The binder covers a surface made up of a helical stretch, neighboring strands and several loops on an ArsR family transcriptional regulator from Listeria. The binder is a 115-residue nanobody (VHH). All structures here are modeled, so every effect on binding is a prediction rather than a measurement.

Target sequence: MGLDKLISHYYIDPESNNVNYLRILTLVNELRIISKKQIKDFISFEKDLAKSTYDKVLSFLEDNYYIQRINDYRYGKSIIYYITKEGVHFLGSQYAVPNNPYYNIEHHLKINDMLIEGLRVLGNHPFLDSVISERRLVFEAKDAKDAKEAKGRIYKVPDFDFEFLSPAEEVDIIWHFEIELTLKSYTRYNKRIIPHYLNMLDNEYTSQDKIIYVVPTESIQNKLERIMAEIEASKQKKYTNFIIVHFNNYVEKLIELSQDIKTINGNEE

Starting binder: QLQLVESGGGLVQAGGSMRLSCAASRNISDFILGWHRQAPGKQRELVAKISKVGSAYADSVKGRFTISRDNTKNTVYLQMNSLKVEDTAVYYCAAFSYFIGALYWGQGTQVTVSS

Modelled complex:
Amino acid sequence: MGLDKLISHYYIDPESNNVNYLRILTLVNELRIISKKQIKDFISFEKDLAKSTYDKVLSFLEDNYYIQRINDYRYGKSIIYYITKEGVHFLGSQYAVPNNPYYNIEHHLKINDMLIEGLRVLGNHPFLDSVISERRLVFEAKDAKDAKEAKGRIYKVPDFDFEFLSPAEEVDIIWHFEIELTLKSYTRYNKRIIPHYLNMLDNEYTSQDKIIYVVPTESIQNKLERIMAEIEASKQKKYTNFIIVHFNNYVEKLIELSQDIKTINGNEE
Amino acid sequence: QLQLVESGGGLVQAGGSMRLSCAASRNISDFILGWHRQAPGKQRELVAKISKVGSAYADSVKGRFTISRDNTKNTVYLQMNSLKVEDTAVYYCAAFSYFIGALYWGQGTQVTVSS
Repeated sequence: MGLDKLISHYYIDPESNNVNYLRILTLVNELRIISKKQIKDFISFEKDLAKSTYDKVLSFLEDNYYIQRINDYRYGKSIIYYITKEGVHFLGSQYAVPNNPYYNIEHHLKINDMLIEGLRVLGNHPFLDSVISERRLVFEAKDAKDAKEAKGRIYKVPDFDFEFLSPAEEVDIIWHFEIELTLKSYTRYNKRIIPHYLNMLDNEYTSQDKIIYVVPTESIQNKLERIMAEIEASKQKKYTNFIIVHFNNYVEKLIELSQDIKTINGNEE
Repeated sequence: QLQLVESGGGLVQAGGSMRLSCAASRNISDFILGWHRQAPGKQRELVAKISKVGSAYADSVKGRFTISRDNTKNTVYLQMNSLKVEDTAVYYCAAFSYFIGALYWGQGTQVTVSS
């Protein structure tokens, strides 16, 4: 139920003898950097495979250079894979080939954990249509713009989106996730990050969207809340759809918010 | 990049019907599409929008106007029935991409409803 929402934009022949190879390779291409444990977590949303099947598939993909291991002692004995040029080309993917597979490993792995937890809560939600990776968001943004406009004036994209199709509201409702590991400067929050998302919430086309800003410490949470309060006072407008949440409260907050989608469906209860 | 061109405007009597079309220069299947209008001396207002799941309308046009889209022709339509004098305005086609966070506008077409 959950995995197909992340990779549904690729056709995978369900009758193929290679369906497990294609699903796992597509997943690695979608997320760029992913651990063996995370691959198992994602695949298990549909049907878990035997350990020998995981080992066979991953060995085949690695032996053909479609994926490679990251050897980084900071992650202990965790096996971490990245997508290669050969893997991107074998899939016929239009995604850019990653230049530096070691860039931001910790952030990628944390995003994947947050995706997995989000799918555990929301993967069976009746209105959840798709989950959109950062990689797809970047690709779609560039495809939608002239190359000149996409250069230097780079759009900010979330770490991932959950797209809900609400028949009662007759609109798409998108939850935009920002997964933060480290404190940013006041100026970066005040002048770039927060204004980008508030402009989205001010837009008539996306005013019902949510921003789920996930932070690692209460100190960062308090700083963001203070900056939000300053901006709200300046604009004389409250932004109830900009939601700052500590990692420890992430799952509970998603459960709470999922009930709001049902209320937004125009039920007059 | 994305260009929107409206057509179908003109003069119509009250109670009549008119259909507006908006041709896009490229594929629009991932866009939220809309029609806005601006009457003389008033601010531009959203009239109708359409997403993958459905459409939404301003209260003043519900039951009279219908937005629709044809993704194979990259075109969005506004069917306007039971027209009233207060529907007189310049009508603008709009397209919103959440991937870019950008709103694209057409140049507008005049609709005049005479009594």

Numbering runs sequentially along each chain, not by an antibody scheme. Each mutant is built on and compared with the reference, the best design so far.

## Mutant 1: F99Y

With F99Y in CDR3, predicted binding stays about level with the reference. The starting design has no reliable pose, so Phe99 has no contacts to compare. Tyr99 lies against target Leu137, Glu140, Ala141 and Tyr155, with a hydrogen bond to Glu140 and a backbone hydrogen bond to Tyr155. These contacts bring no clear benefit, and Phe99 stays.

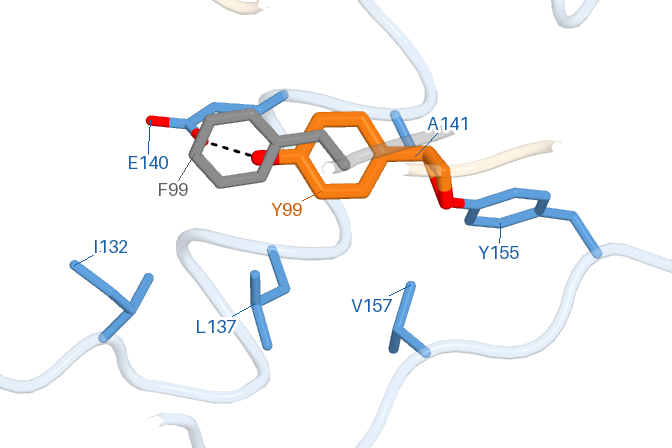
F99Y with target Leu137, Glu140, Ala141 and Tyr155, showing the old side chain in gray, the new one in orange and target residues in blue. The close-ups each come from a single predicted structure, whose polar contacts are dashed; the text counts only contacts that most of the models share.

## Mutant 2: I100L

I100L, applied to CDR3, yields a binder predicted to be roughly equivalent to the reference. The swap moves a branch within a hydrophobic side chain of the same size. Neither version is placed with confidence, so contacts offer no explanation. Ile100 stays.

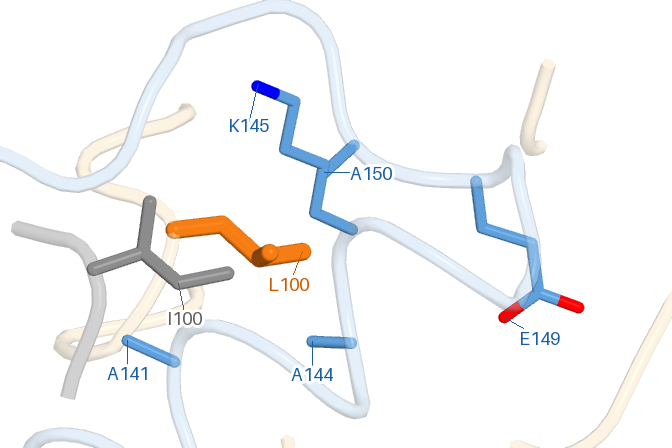
I100L with target Ala141, Ala144 and Lys145.

## Mutant 3: A56V+F99M

Following A56V+F99M, the complex is predicted to be less stable. Valine adds bulk in CDR2, while methionine replaces a CDR3 ring with a flexible chain. There is no dependable pose to interpret, and the loss cannot be assigned to either mutation. Both are dropped.

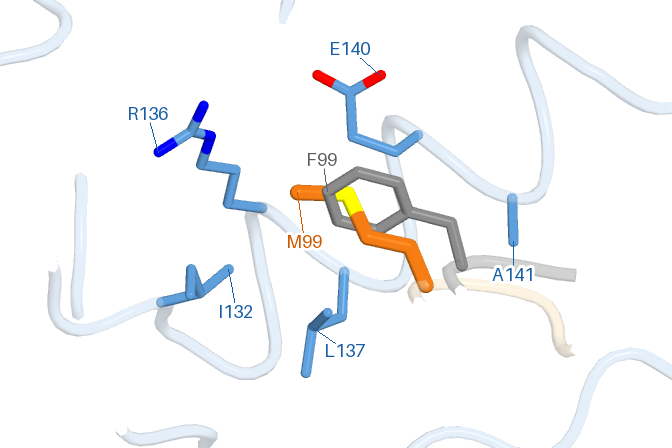
F99M with target Leu137, Glu140 and Ala141.

## Mutant 4: G34Y

If the binder carries G34Y, it is expected to bind less strongly. A large ring replaces a CDR1 glycine and may be hard to accommodate, but the placement is too uncertain to show this. The starting design remains the reference.

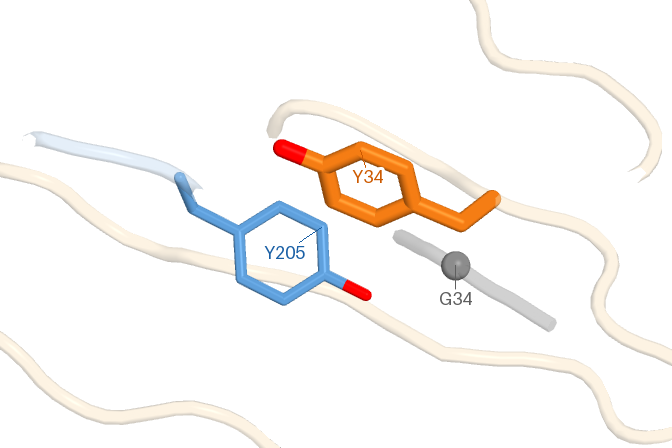
G34Y with target Tyr205.

## Mutant 5: Y98R

Think of Y98R as a predicted upgrade to binding. The binder, unsettled with Tyr98, now takes a defined position. Arg98 in CDR3 forms salt bridges with target Asp172 and Asp209 and rests against Ile174. A long, positive side chain plausibly suits this spot because its stem can cover the hydrophobic residue while its tip reaches the carboxylates. This mutant becomes the reference.

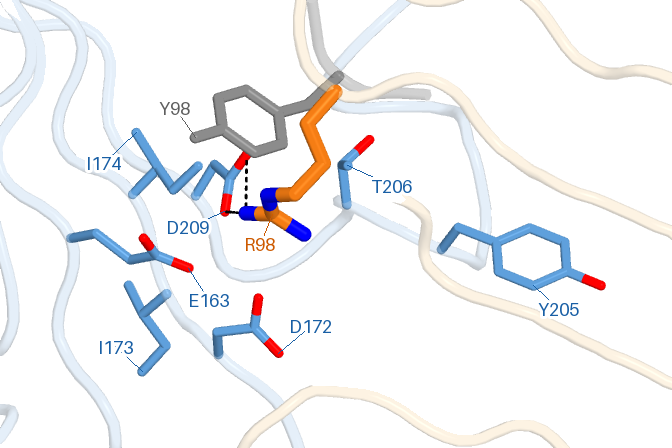
Y98R with target Asp172, Ile174 and Asp209.

## Mutant 6: R98W

In the presence of R98W, modeled binding appears greatly diminished. Tryptophan cannot replace the salt bridges to target Asp172 and Asp209, and the pose becomes uncertain again. As with tyrosine, aromatic bulk seems a poor substitute for positive charge. Arg98 stays.

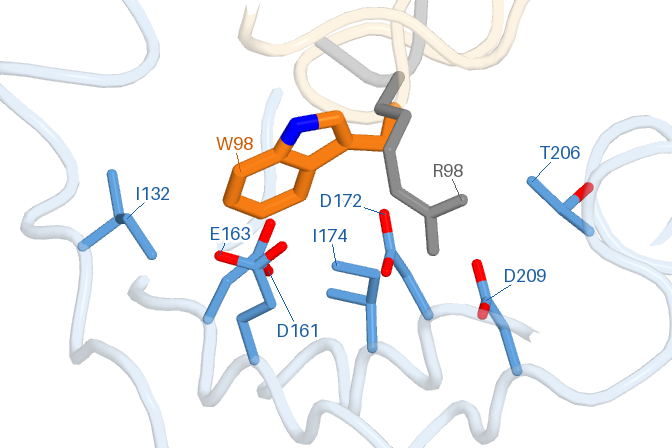
R98W with target Glu163, Asp172, Ile174 and Asp209.

## Mutant 7: F96L

With F96L, predicted binding persists essentially unchanged. Phe96 in CDR3 lies across target Asn203, Tyr205 and Thr206, whereas the smaller leucine keeps only Tyr205. Elsewhere, binder Ala56 gains contact with target Glu170. The full ring seems dispensable, but replacing it brings no advantage, so the reference stands.

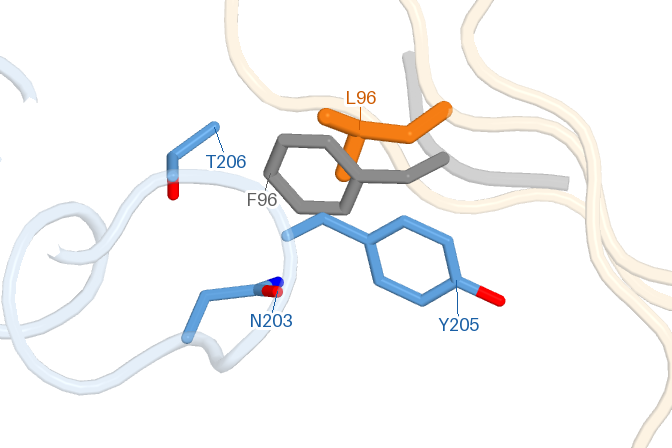
F96L with target Asn203, Tyr205 and Thr206.

## Mutant 8: S51I+F96N

S51I+F96N yields a binder computed to be about as tight as the reference. In CDR2, Ser51 hydrogen-bonds to the backbone of target Asp172, while isoleucine simply leans against that residue. Asn96, like leucine, retains only target Tyr205. The pair is tolerated, although offsetting effects cannot be excluded, and neither mutation is kept.

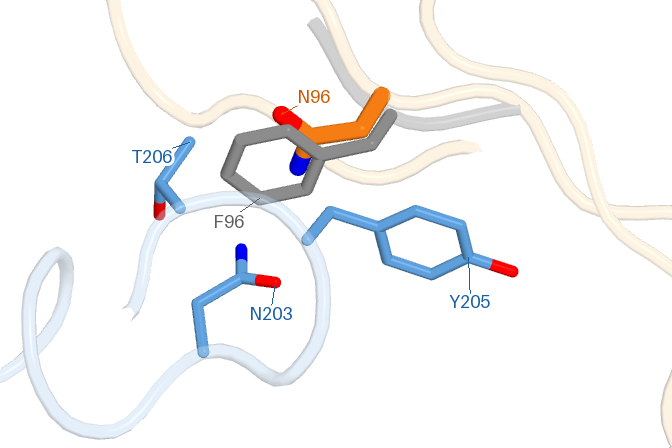
F96N with target Asn203, Tyr205 and Thr206.

## Mutant 9: I100V

Following I100V, the modeled complex is about equally stable. Ile100 sits against target Ala141 and Tyr155, and valine, one carbon shorter, only grazes Tyr155. This packing apparently contributes little in the current pose. Ile100 stays.

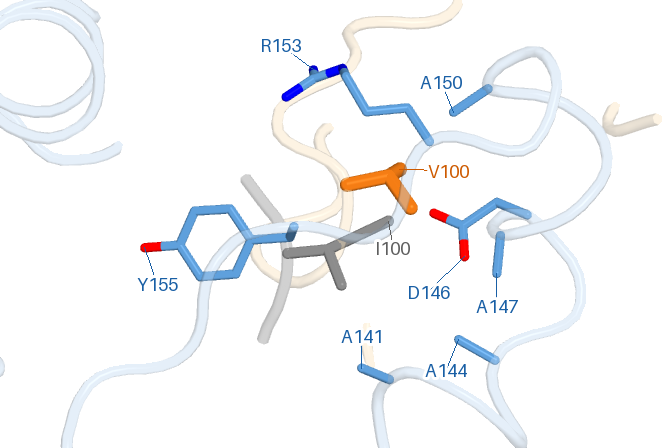
I100V with target Ala141, Ala144 and Tyr155.

## Mutant 10: R98E

If the binder carries R98E, it is predicted to hold the target less strongly. Glu98 still contacts target Ile174, but the salt bridges to Asp172 and Asp209 disappear. Binder Val53 also loses target Glu170 and Val171. Since the packing at position 98 survives, the likely problem is a negative charge among acidic neighbors. Arg98 stays.

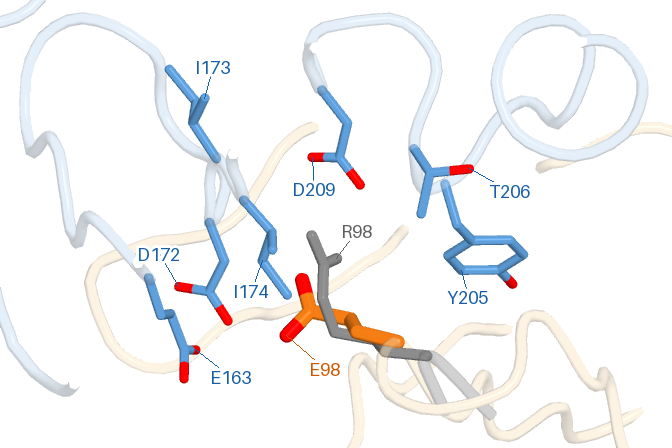
R98E with target Glu163, Asp172, Ile174 and Asp209.

## Mutant 11: S55Y+Y104P

Think of S55Y+Y104P as roughly neutral for predicted binding. Position 55 in CDR2 only brushes target Glu170 with either side chain. In CDR3, Tyr104 contacts target Ala147, while proline finds no lasting partner.

The pose shifts: binder Phe99 picks up target Val157, and binder Ile100 picks up Lys148. Meanwhile, binder Val53 leaves target Glu170 and Val171, binder Leu103 leaves Tyr205, and binder Asp30 approaches the like charge of target Asp143. Gains and losses may cancel. Neither mutation is kept.

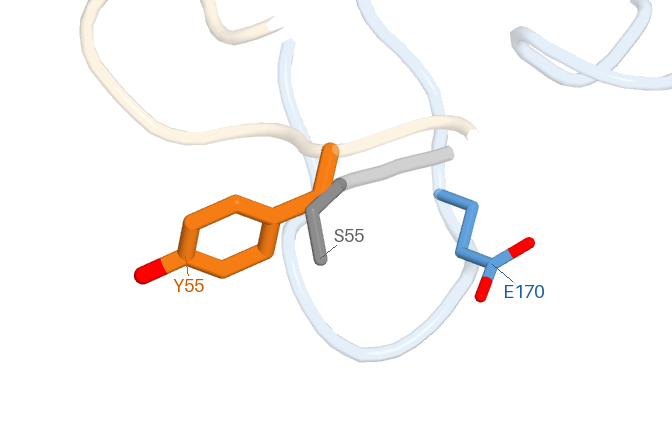
S55Y with target Glu170.

## Mutant 12: S51G

In the presence of S51G, predicted binding appears greatly enhanced. The serine's hydrogen bond to the backbone of target Asp172 is gone, and glycine makes only glancing contact with Val171 and Asp172.

The binder repositions, however. Its Lys49 gains a hydrogen bond to target Gln208, its Lys62 forms a salt bridge with Glu169, and its Val53 moves from Glu170 and Val171 to Leu165 and Pro167. Glycine's small size or backbone freedom may let CDR2 settle in a way that serine and isoleucine do not. This mutant, which also carries Y98R, becomes the reference.

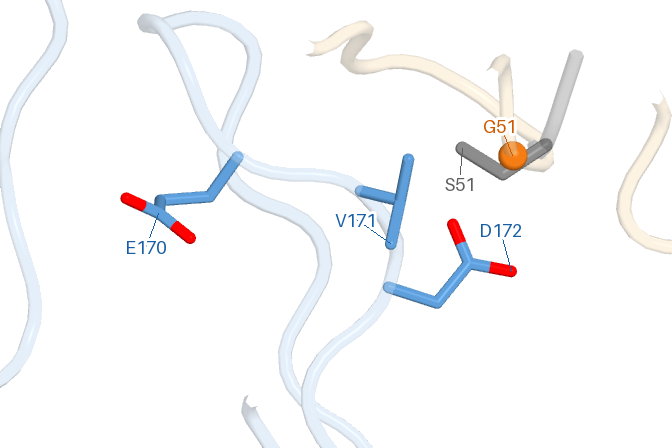
S51G with target Glu170, Val171 and Asp172.

## Mutant 13: V53T+L103V

With V53T+L103V, computed binding remains close to that of the reference. Thr53 trades valine's packing against target Leu165 and Pro167 for a hydrogen bond to the Ser166 backbone. Val103 keeps leucine's contact with target Tyr205.

Binder Lys52 gains a salt bridge to target Asp129, but binder Leu46, Lys49 and Phe96 lose their respective contacts with target Tyr205, Gln208 and Asn203. The exchange seems about even, and neither mutation is carried forward.

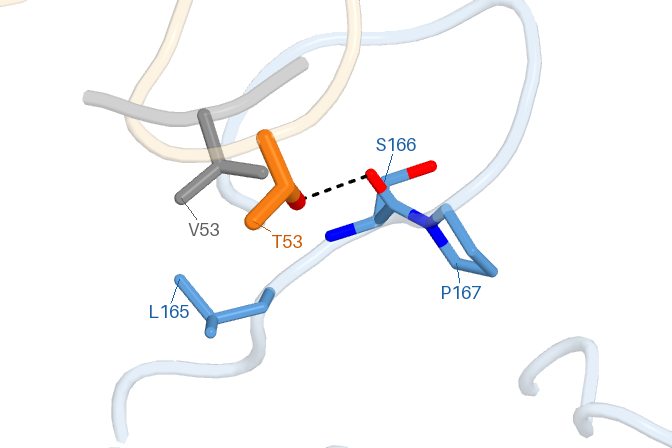
V53T with target Leu165, Ser166 and Pro167.

## Mutant 14: D30K+R98K

D30K+R98K yields a binder predicted to be tighter. Asp30 in CDR1 has no consistent partner, whereas Lys30 lies against target Glu140 and forms a salt bridge with it. In the reference, Arg98 hydrogen-bonds to the backbone of target Asp172 and pairs with Asp209. Lys98 pairs with target Glu163 instead and keeps the contact with Ile174.

Binder Lys52 gains a salt bridge to target Asp129, and new hydrogen bonds link binder Leu103 and Tyr104 to target Lys148 and Ala144, respectively. Contacts with target Gln208 and Asp146 are lost. Better charge matching is a plausible cause, but neither mutation is tested alone. Both enter the reference.

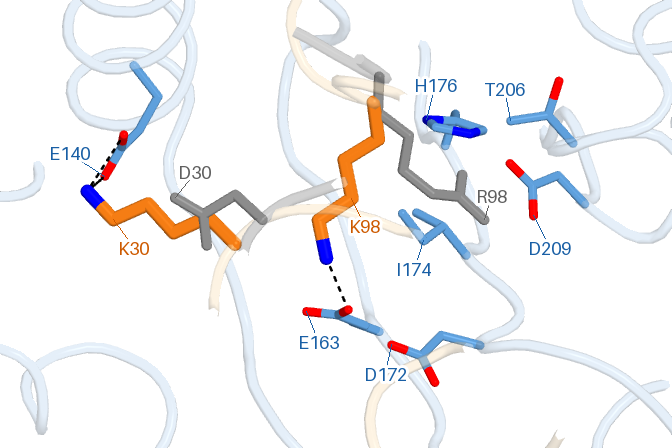
D30K+R98K with target Glu140, Glu163, Asp172, Ile174 and Asp209.

## Mutant 15: Y104K

Following Y104K, the complex is predicted to be about as stable as before. Tyr104 hydrogen-bonds to the backbone of target Ala144 and rests on Lys148, while lysine forms a salt bridge with Glu149. Binder Ile100 loses target Ala144, and binder Leu103 loses its backbone hydrogen bond to Lys148. The new charge pair appears only to replace what is lost, so Tyr104 stays.

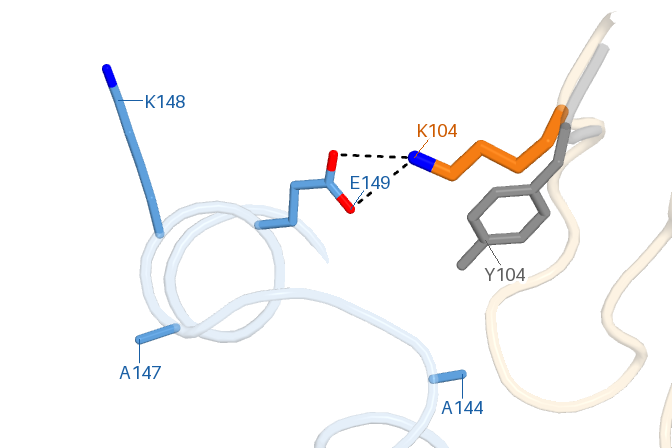
Y104K with target Ala144, Lys148 and Glu149.

## Mutant 16: G34I

If the binder carries G34I, it is expected to bind far less strongly. Gly34 hardly reaches target Tyr205, while isoleucine presses directly against it. The pose shifts, and the binder's framework loses contacts: His36 with target Tyr205, and Leu46 with target Glu204 and Tyr205. Glycine probably leaves the room this ring needs, which would also fit the G34Y result. Gly34 stays.

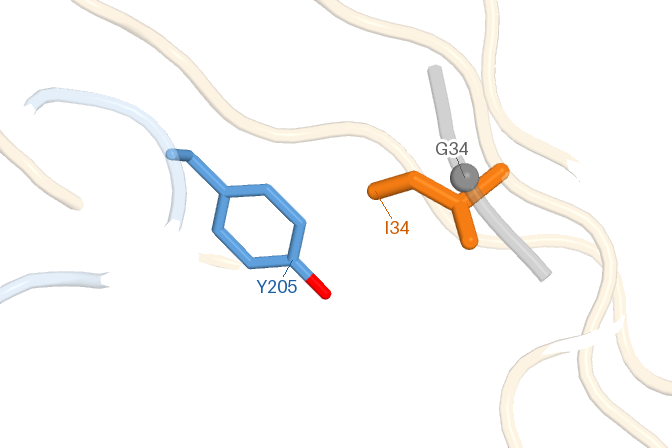
G34I with target Tyr205.

## The resulting design

The best design overall is mutant 14, which differs from the start by D30K+S51G+Y98K. It is predicted to bind far better than the start, and its interface is modeled with confidence.

Final sequence: QLQLVESGGGLVQAGGSMRLSCAASRNISKFILGWHRQAPGKQRELVAKIGKVGSAYADSVKGRFTISRDNTKNTVYLQMNSLKVEDTAVYYCAAFSKFIGALYWGQGTQVTVSS

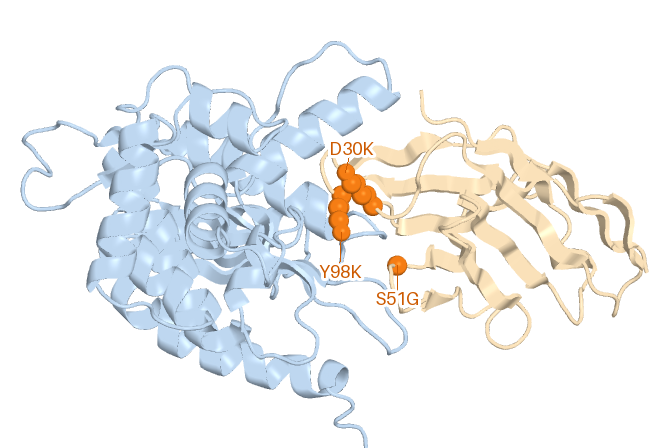
The whole final complex, with the target in pale blue, the binder in pale orange and the side chains that differ from the start as orange spheres.

## What this target wants

The predictions favor long, positive side chains facing the target's acidic residues. The clearest case is binder position 98, where arginine or lysine reaches a carboxylate while covering target Ile174. Binder Lys30, Lys49 and Lys52 add salt bridges in the final model, although their individual contributions are untested. An extra lysine at 104 brings no clear gain.

The predictions also favor glycine at binder position 51, apparently to let CDR2 settle, and at 34, apparently to make room for target Tyr205. Binder Ile32, His36, Leu46, Phe96 and Leu103 gather around that tyrosine, while Phe99, Ile100 and Tyr104 cover the target's helical stretch. Conservative swaps at 96, 99 and 100 make little predicted difference. The changes to avoid, on these models, are aromatic or acidic residues at 98 and bulky side chains at 34.